The target is the TubC N-terminal docking domain-containing protein from Methylovulum.

Target sequence: MGALSKIQTAGFTINLIGDSFEVTPASALTDGQRVFLKSHKAEIIAELRAEQATNDADTFDDRHHCHECRNLINGRCITQRFRPVDDIPRRCADYVGRVRS

Starting nanobody, numbered sequentially along the chain: QVQLVESGGGLVQAGGSLRLSCAASGYIDDDYFLGWYRQAPGKERELVAGIPLSGSPPYYADSVKGRFTISRDNAKNTVYLQMNSLKPEDTAVYYCAAEDLFRPNGLYWGQGTQVTVSS

Computed backbone of the complex, before any changes:
Amino acid sequence: MGALSKIQTAGFTINLIGDSFEVTPASALTDGQRVFLKSHKAEIIAELRAEQATNDADTFDDRHHCHECRNLINGRCITQRFRPVDDIPRRCADYVGRVRS
Amino acid sequence: QVQLVESGGGLVQAGGSLRLSCAASGYIDDDYFLGWYRQAPGKERELVAGIPLSGSPPYYADSVKGRFTISRDNAKNTVYLQMNSLKPEDTAVYYCAAEDLFRPNGLYWGQGTQVTVSS
Repeated sequence: MGALSKIQTAGFTINLIGDSFEVTPASALTDGQRVFLKSHKAEIIAELRAEQATNDADTFDDRHHCHECRNLINGRCITQRFRPVDDIPRRCADYVGRVRS
Repeated sequence: QVQLVESGGGLVQAGGSLRLSCAASGYIDDDYFLGWYRQAPGKERELVAGIPLSGSPPYYADSVKGRFTISRDNAKNTVYLQMNSLKPEDTAVYYCAAEDLFRPNGLYWGQGTQVTVSS
């Protein structure tokens, strides 16, 4: 678990601002958390930039595979009333993702 | 439940040295902040030095940089404050503090140890 994920788990939002970052809500930071953020500043910025690069590469794919949809029952889509015989991602208004255990 | 016990305070002449120790008991993992605060009479308690995580670079207040060194011995579950070139302005009660940085339940505090630096 990296430094960014750790502080986000504690309830803070971290955003890139130029060559640095901004923490929200700053008023809730303890002295220890402030020291942590200063000590790990470069690591956090690197993680935020890596997330941005990944997001830029992955934007705008809203298609889903029918086999990942809860509405596919015994090979048949119960809402669109067809049997998807291929594994092609589709835009579907009735898509409901399966819950992972 | 974390309990902290400080030791090593006392009376010292200006320019002298002291080493404070803080022994921790109870559960402390690598995600705990450990630090030293001090409080002089009539002043608010201030953070003097801290280690945000095991192995992280320590923090020092500007007034003690170059004179004080914080260190952590994980095998003994103990944090130290080496205080060199002491000044009368360093006179205070020194408190050890611990905090789970990512699941905070507030700071745990020791009872404090008096450091008095005479001219």

All structures and binding outcomes described here were computed rather than measured.

## Variant 1: Leu53His

Against the target, the Leu53His variant was predicted to perform worse than the current lead, the starting nanobody. Leu53, in the binder's CDR2 loop, had packed against Phe36 on a target helix. Histidine is more polar and may have suited that aromatic surface less well, although the variant could not be placed reliably on the target. The substitution was dropped.

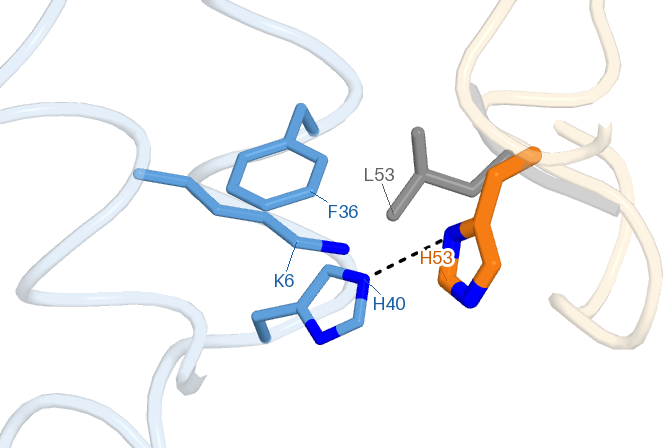
Leu53His near target Lys6, Phe36 and His40, with the old side chain gray, the new one orange and target residues blue. Throughout, dashed lines are the polar contacts of just the one model drawn; the discussion ignores those that don't recur across predictions.

## Variant 2: Leu101Thr/Phe102Tyr

The model suggested that Leu101Thr/Phe102Tyr greatly hindered recognition of the target. In CDR3, Leu101 had lain against target Gly32, Gln33 and Phe36, its backbone hydrogen-bonded to Gln33, while Phe102 met target Lys6, Ile7 and Phe36. Both substitutions brought hydroxyl groups to a largely nonpolar patch, where burial could be costly. No dependable binding mode emerged, and neither was kept.

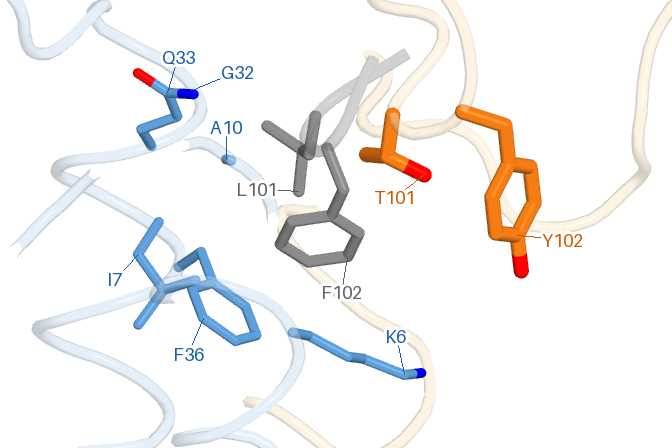
Leu101Thr/Phe102Tyr overlaid on the earlier pose, near target Lys6, Ile7, Gln33 and Phe36.

## Variant 3: Gly55Val/Leu101Met

Gly55Val/Leu101Met came out ahead of the current lead in the predictions and replaced it. In CDR2, Gly55 had made no lasting contact, whereas valine grazed target His40. Flexible Met101 kept the packing on Gly32 and Phe36 and the backbone bond to Gln33, but no longer packed against Gln33.

Elsewhere, binder Leu47 reached target Asp31 and binder Glu99 bonded to the Gly32 backbone, while binder Pro52 and Leu53 lost Phe36. The interface seemed to have resettled, and neither substitution alone could be credited.

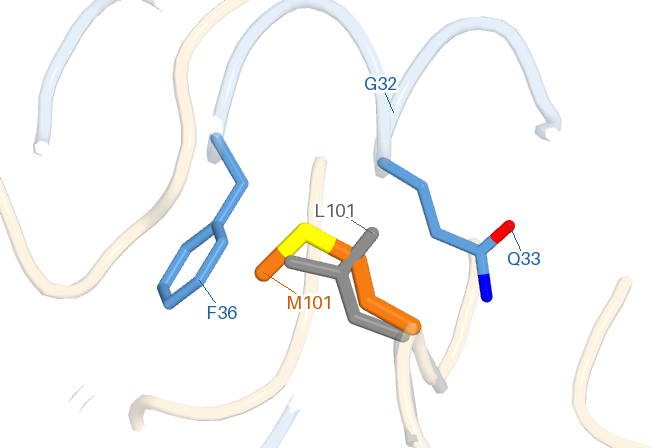
Leu101Met beside target Gly32, Gln33 and Phe36.

## Variant 4: Ser54Asp

For the Ser54Asp variant, the predicted strength of binding grew. Ser54 in CDR2 had only brushed target Phe36 and His40, but aspartate formed a hydrogen bond to His40. A carboxylate reaches farther than a serine hydroxyl and is a good acceptor for an imidazole NH, which plausibly explained the gain. This variant became the current lead.

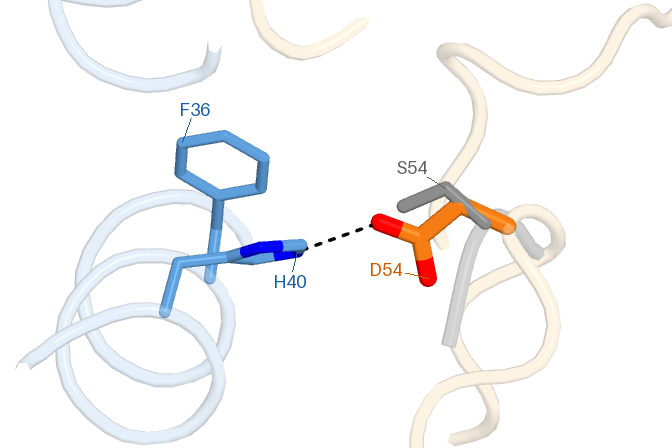
Ser54Asp beside target Phe36 and His40.

## Variant 5: Asp54Thr/Phe102Asn

The Asp54Thr/Phe102Asn form of the binder was expected to grip the target far less tightly. It gave up the carboxylate bonded to target His40 and replaced the ring against Lys6, Ile7 and Phe36 with a small polar amide. Either loss could explain why the model found no convincing complex. Both substitutions were discarded.

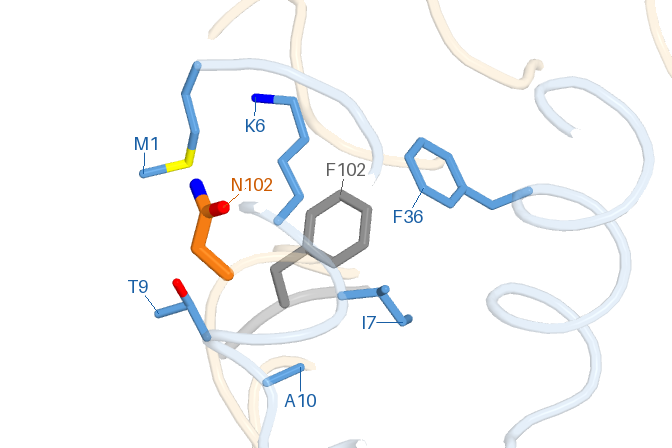
Phe102Asn near target Lys6, Ile7, Ala10 and Phe36.

## Variant 6: Ser56Asn/Phe102Ile

Next came Ser56Asn/Phe102Ile, which was predicted to hurt binding badly. Ser56 in CDR2 had hydrogen-bonded to target His40, a geometry the longer asparagine might not reproduce. Isoleucine kept position 102 hydrophobic but lacked the broad, flat face of phenylalanine. The binding mode became uncertain, and the current lead stood.

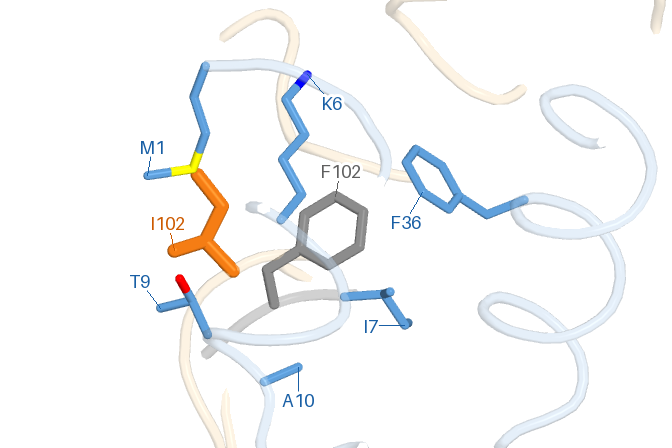
Phe102Ile near target Lys6, Ile7, Ala10 and Phe36.

## Variant 7: Asp54Ala/Ser56Asn

The Asp54Ala/Ser56Asn variant performed worse than the current lead in the model. Both original side chains had hydrogen-bonded to target His40, and neither replacement held a steady contact. Alanine has no polar group to offer, and asparagine apparently did not fit where serine had. Losing these bonds probably explained the decline, and the pair was dropped.

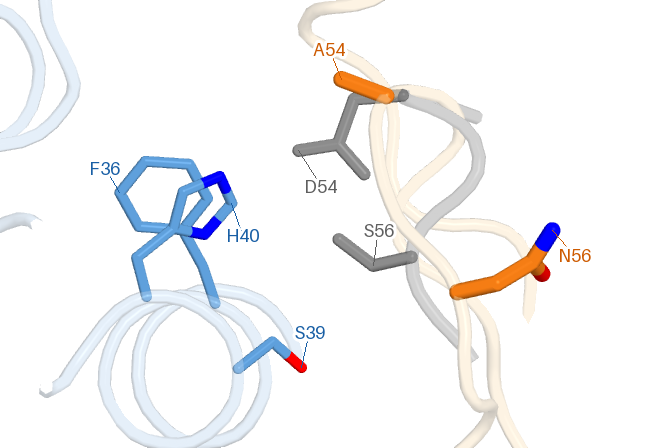
Asp54Ala/Ser56Asn near target Phe36, Ser39 and His40.

## Variant 8: Pro57Thr/Asn105Gly

The model indicated that Pro57Thr/Asn105Gly enhanced recognition of the target. Pro57 in CDR2 had just skimmed target Ser39, and Thr57 made no stable contact; neither did CDR3 position 105, before or after. However, binder Pro52 regained target Phe36, and Val55 now packed against Ser39 and His40. Removing a proline and adding a glycine both increase backbone freedom, which may have let the loops settle. Both substitutions entered the current lead.

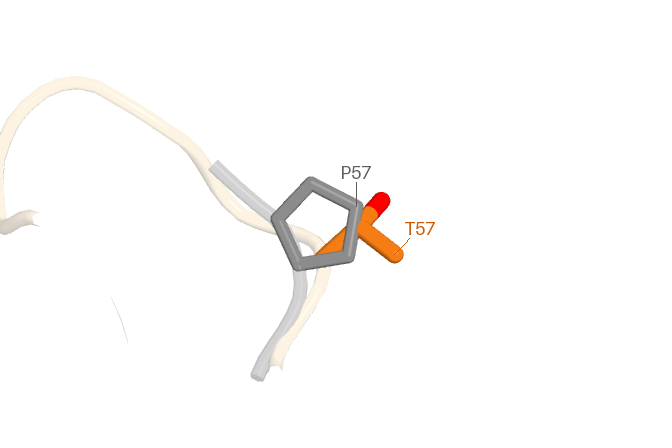
Pro57Thr, with no target residue close enough to be drawn.

## Variant 9: Asp31Glu/Met101Trp

Asp31Glu/Met101Trp was computed to fall far behind the current lead. The binder's Asp31, in CDR1, had formed a salt bridge with target Lys6; glutamate kept the charge but extended its reach. Tryptophan added a bulky, rigid ring where methionine had fitted against Gly32 and Phe36. Without a trustworthy pose the two effects could not be separated, and neither substitution was kept.

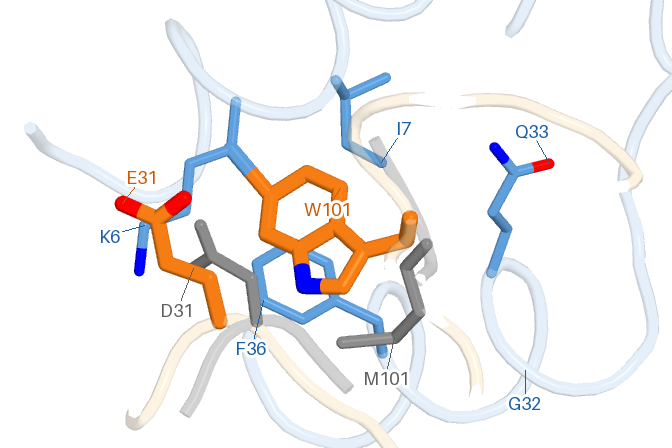
Asp31Glu/Met101Trp near target Lys6, Gly32, Gln33 and Phe36.

## Variant 10: Phe33Leu/Phe102Ile

With Phe33Leu/Phe102Ile, the predicted strength of binding shrank sharply. Phe33 in CDR1 had covered target Gly32 and Val35, and glycine, having no side chain, lets a ring lie close to a helix. Phe102 had by now added target Ala10 to its contacts. Smaller aliphatic groups presumably covered these surfaces less well. No reliable complex was obtained, and both rings were retained.

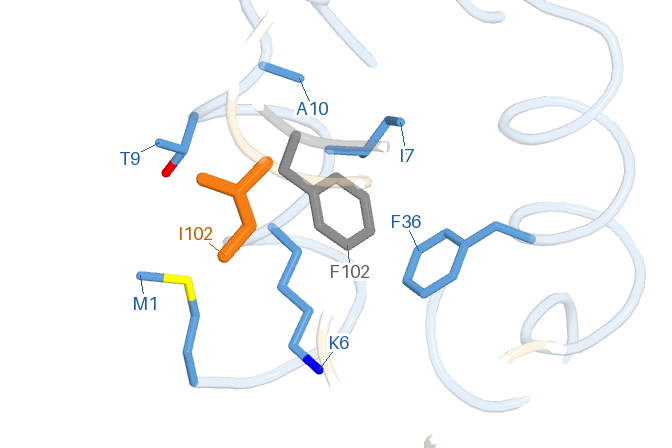
Phe102Ile beside target Lys6, Ile7, Ala10 and Phe36.

## Variant 11: Pro52Arg/Tyr59Phe

The Pro52Arg/Tyr59Phe form was modelled as holding the target much less tightly. In CDR2, both Pro52 and Tyr59 had packed on target Val35, and neither replacement did. Arg52 kept Phe36 and hydrogen-bonded to Ser39 and His40, but binder Asp54 lost its bond to His40 and Val55 lost its packing. The long arginine seemed to win its bonds at its neighbors' expense, although Tyr59Phe may also have contributed. The pair was dropped.

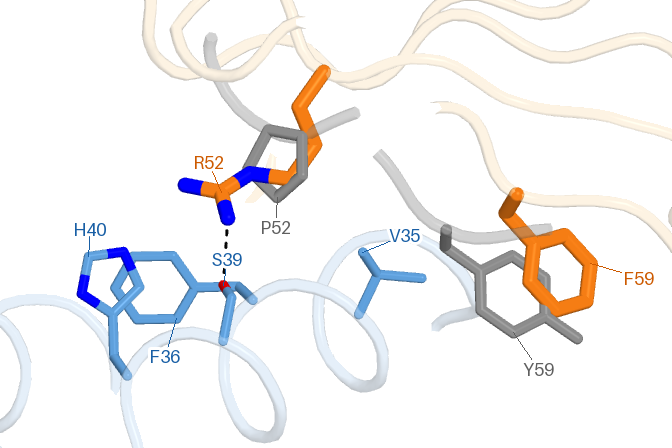
Pro52Arg/Tyr59Phe beside target Val35, Phe36, Ser39 and His40.

## Variant 12: Asp31Leu/Phe102Ile

Asp31Leu/Phe102Ile, the next pair, greatly harmed predicted binding. Leucine at binder position 31 could not form the salt bridge with target Lys6, and isoleucine removed the ring that packed against that same lysine and the nonpolar residues nearby. The model could not position the variant with confidence, and it was set aside.

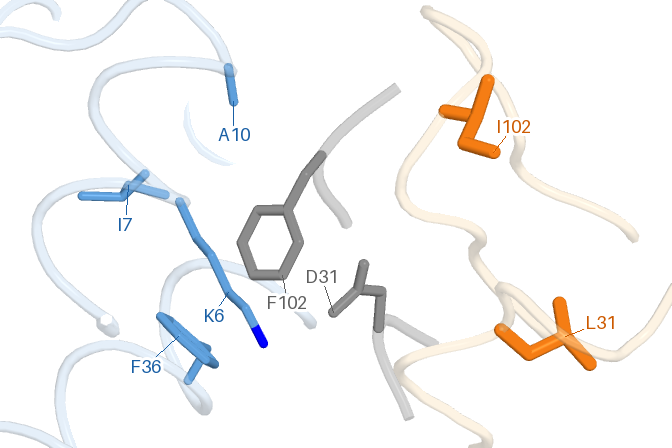
Asp31Leu/Phe102Ile overlaid on the earlier pose, near target Lys6, Ile7, Ala10 and Phe36.

## Variant 13: Glu99Trp/Phe102Tyr

Against the target, Glu99Trp/Phe102Tyr was predicted to perform far worse than the current lead. Glu99 in CDR3 had packed against and hydrogen-bonded to target Thr30, a loop residue, and also bonded to the Gly32 backbone. Tryptophan cannot accept hydrogen bonds as a carboxylate does, and the Tyr102 hydroxyl may have crowded a nonpolar site. The pose was unresolved, and neither substitution was kept.

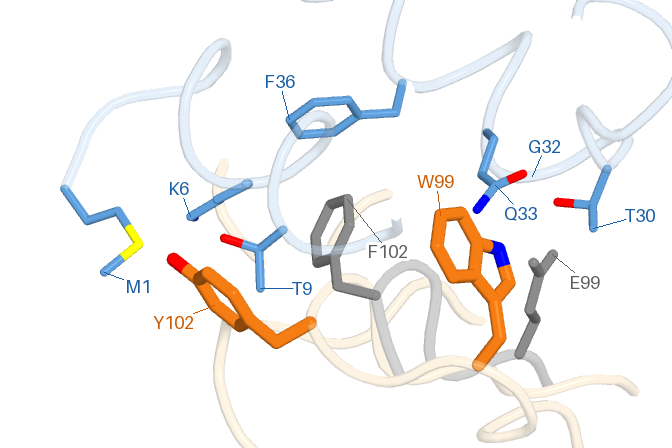
Glu99Trp/Phe102Tyr near target Lys6, Thr30, Gly32 and Phe36.

## Variant 14: Asp54Tyr/Met101Thr

According to the model, Asp54Tyr/Met101Thr strongly hindered recognition. Tyr54 traded the bond to target His40 for one to the Gly32 backbone and packing on Phe36. Thr101 touched Gly32 and Gln33 and kept its backbone bond, but was apparently too short to reach Phe36. Binder Pro52 also lost Phe36, and Val55 left Ser39 and His40. The new contacts evidently did not compensate, and the current lead stood.

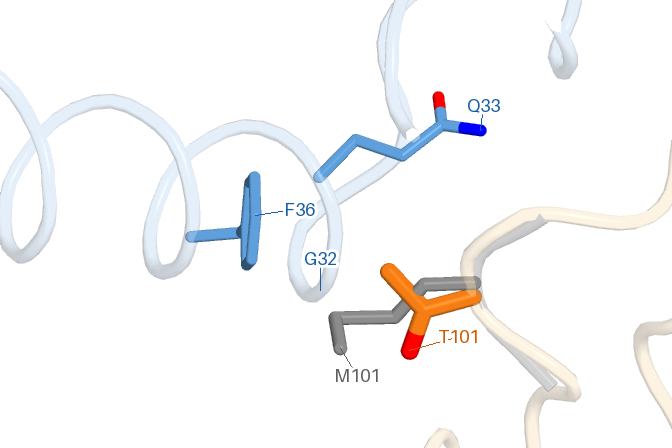
Met101Thr beside target Gly32, Gln33 and Phe36.

## Variant 15: Pro52Leu/Met101Trp

Pro52Leu/Met101Trp came out far behind the current lead in the predictions. Leu52 preserved the packing on target Val35 and Phe36. Trp101 kept Phe36 and the backbone bond but left Gly32 to pack on Lys6 and Gln33. Binder Phe102 shifted from Ile7 and Ala10 to Thr9, and Thr57 replaced Val55 against Ser39. The added bulk may have pushed Phe102 off its hydrophobic site. Both substitutions were discarded.

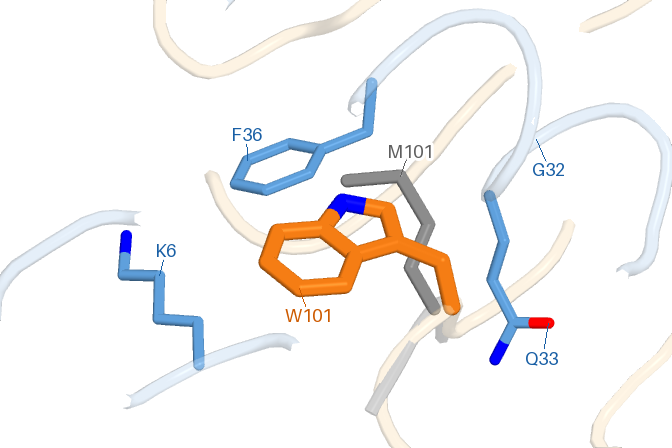
Met101Trp beside target Lys6, Gly32, Gln33 and Phe36.

## Variant 16: Leu34Met/Met101Leu

For Leu34Met/Met101Leu, the predicted strength of binding stayed about the same. CDR1 position 34 made no lasting target contact with either side chain. Leu101 kept methionine's contacts and added packing on target Gln33, while binder Glu99 lost its bond to the Gly32 backbone. Position 101 thus appeared to accept either medium-sized hydrophobic residue. The current lead was unchanged.

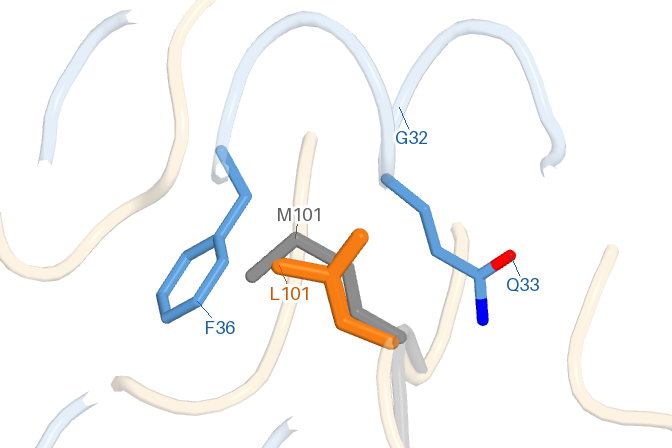
Met101Leu beside target Gly32, Gln33 and Phe36.

## Variant 17: Pro52Val

The Pro52Val form was expected to grip the target about as tightly as the current lead. Valine, compact and nonpolar like proline, packed on the same target residues, Val35 and Phe36. Binder Val55 lost Ser39 and His40, and Phe102 lost Ala10, with little apparent cost, so those contacts may have been secondary. Proline was retained.

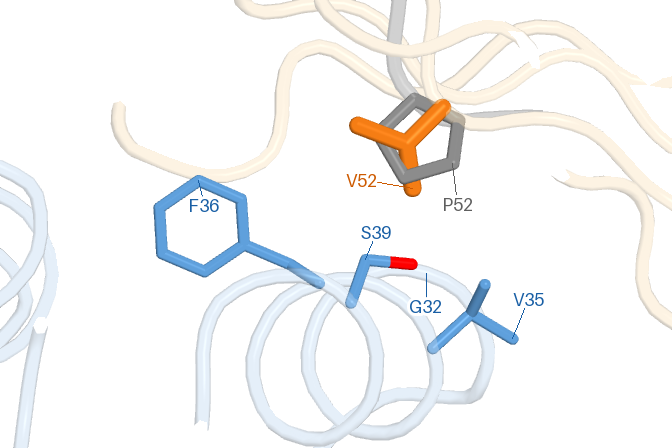
Pro52Val beside target Gly32, Val35, Phe36 and Ser39.

## Variant 18: Asp31Tyr/Phe102Tyr

Turning to Asp31Tyr/Phe102Tyr, the model predicted severe harm to binding. Tyrosine at binder position 31 removed the charge paired with target Lys6, while Tyr102 brought a hydroxyl toward Ile7, Ala10 and Phe36. Either could have unsettled this end of the interface, but no credible pose showed which. Neither was kept.

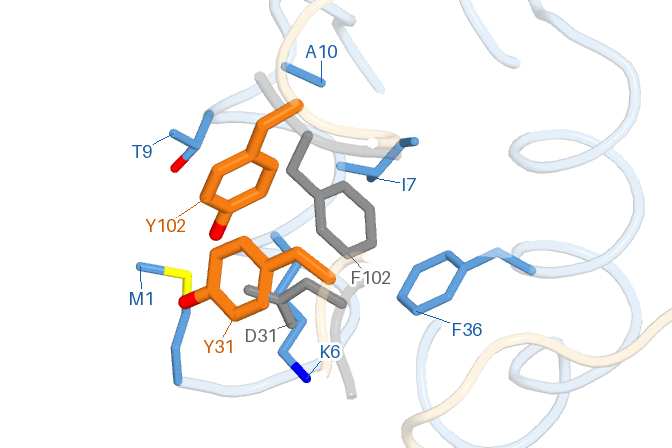
Asp31Tyr/Phe102Tyr near target Lys6, Ile7, Ala10 and Phe36.

## Variant 19: Val55Ala/Glu99Lys

The Val55Ala/Glu99Lys variant performed far worse than the current lead in the model and had no well-defined pose. Alanine shortened the side chain lying against target Ser39 and His40. Lysine reversed the charge at position 99 and could not accept hydrogen bonds from Thr30 or the Gly32 backbone. That seemed the more drastic change, though it was not isolated. Both were dropped.

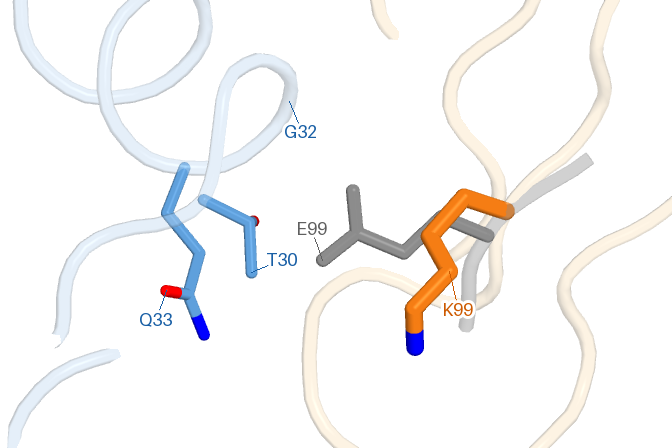
Glu99Lys near target Thr30, Gly32 and Gln33.

## What the target wants from a binder

The best design was variant 8, carrying Ser54Asp/Gly55Val/Pro57Thr/Leu101Met/Asn105Gly. Its predicted binding was far better than that of the starting nanobody, and its interface was modelled with moderate confidence.

Final sequence: QVQLVESGGGLVQAGGSLRLSCAASGYIDDDYFLGWYRQAPGKERELVAGIPLDVSTPYYADSVKGRFTISRDNAKNTVYLQMNSLKPEDTAVYYCAAEDMFRPGGLYWGQGTQVTVSS

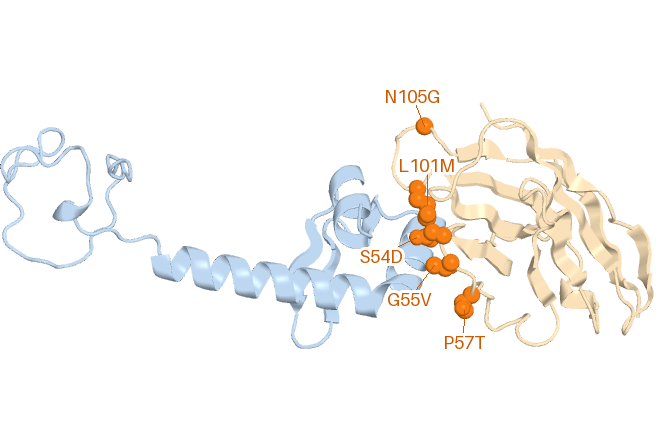
The final complex, with the target pale blue, the binder pale orange and side chains that differ from the start shown as orange spheres.

The predictions favored nonpolar cover for the target's helices. Binder Phe102 lay against Lys6, Ile7, Ala10 and Phe36, with methionine or leucine at 101 against Gly32 and Phe36. A compact proline or valine at 52 met Val35 and Phe36. Binder Phe33 and Tyr59 also covered Val35, while Val55 touched Ser39 and His40.

Around this core, the predictions favored three binder carboxylates: Asp31 for target Lys6, Glu99 for Thr30 and the Gly32 backbone, and Asp54 for His40, the only improvement traced to a single substitution. Framework Tyr37 and Leu47 met the target's own Asp31, the tyrosine through a hydrogen bond.

The predictions argued against replacing Phe102 or any of these carboxylates, and against threonine or tryptophan at 101, arginine or leucine at 52, asparagine at 56 and histidine at 53. Apart from the last, these warnings came from paired substitutions, so the cost of each alone remained uncertain.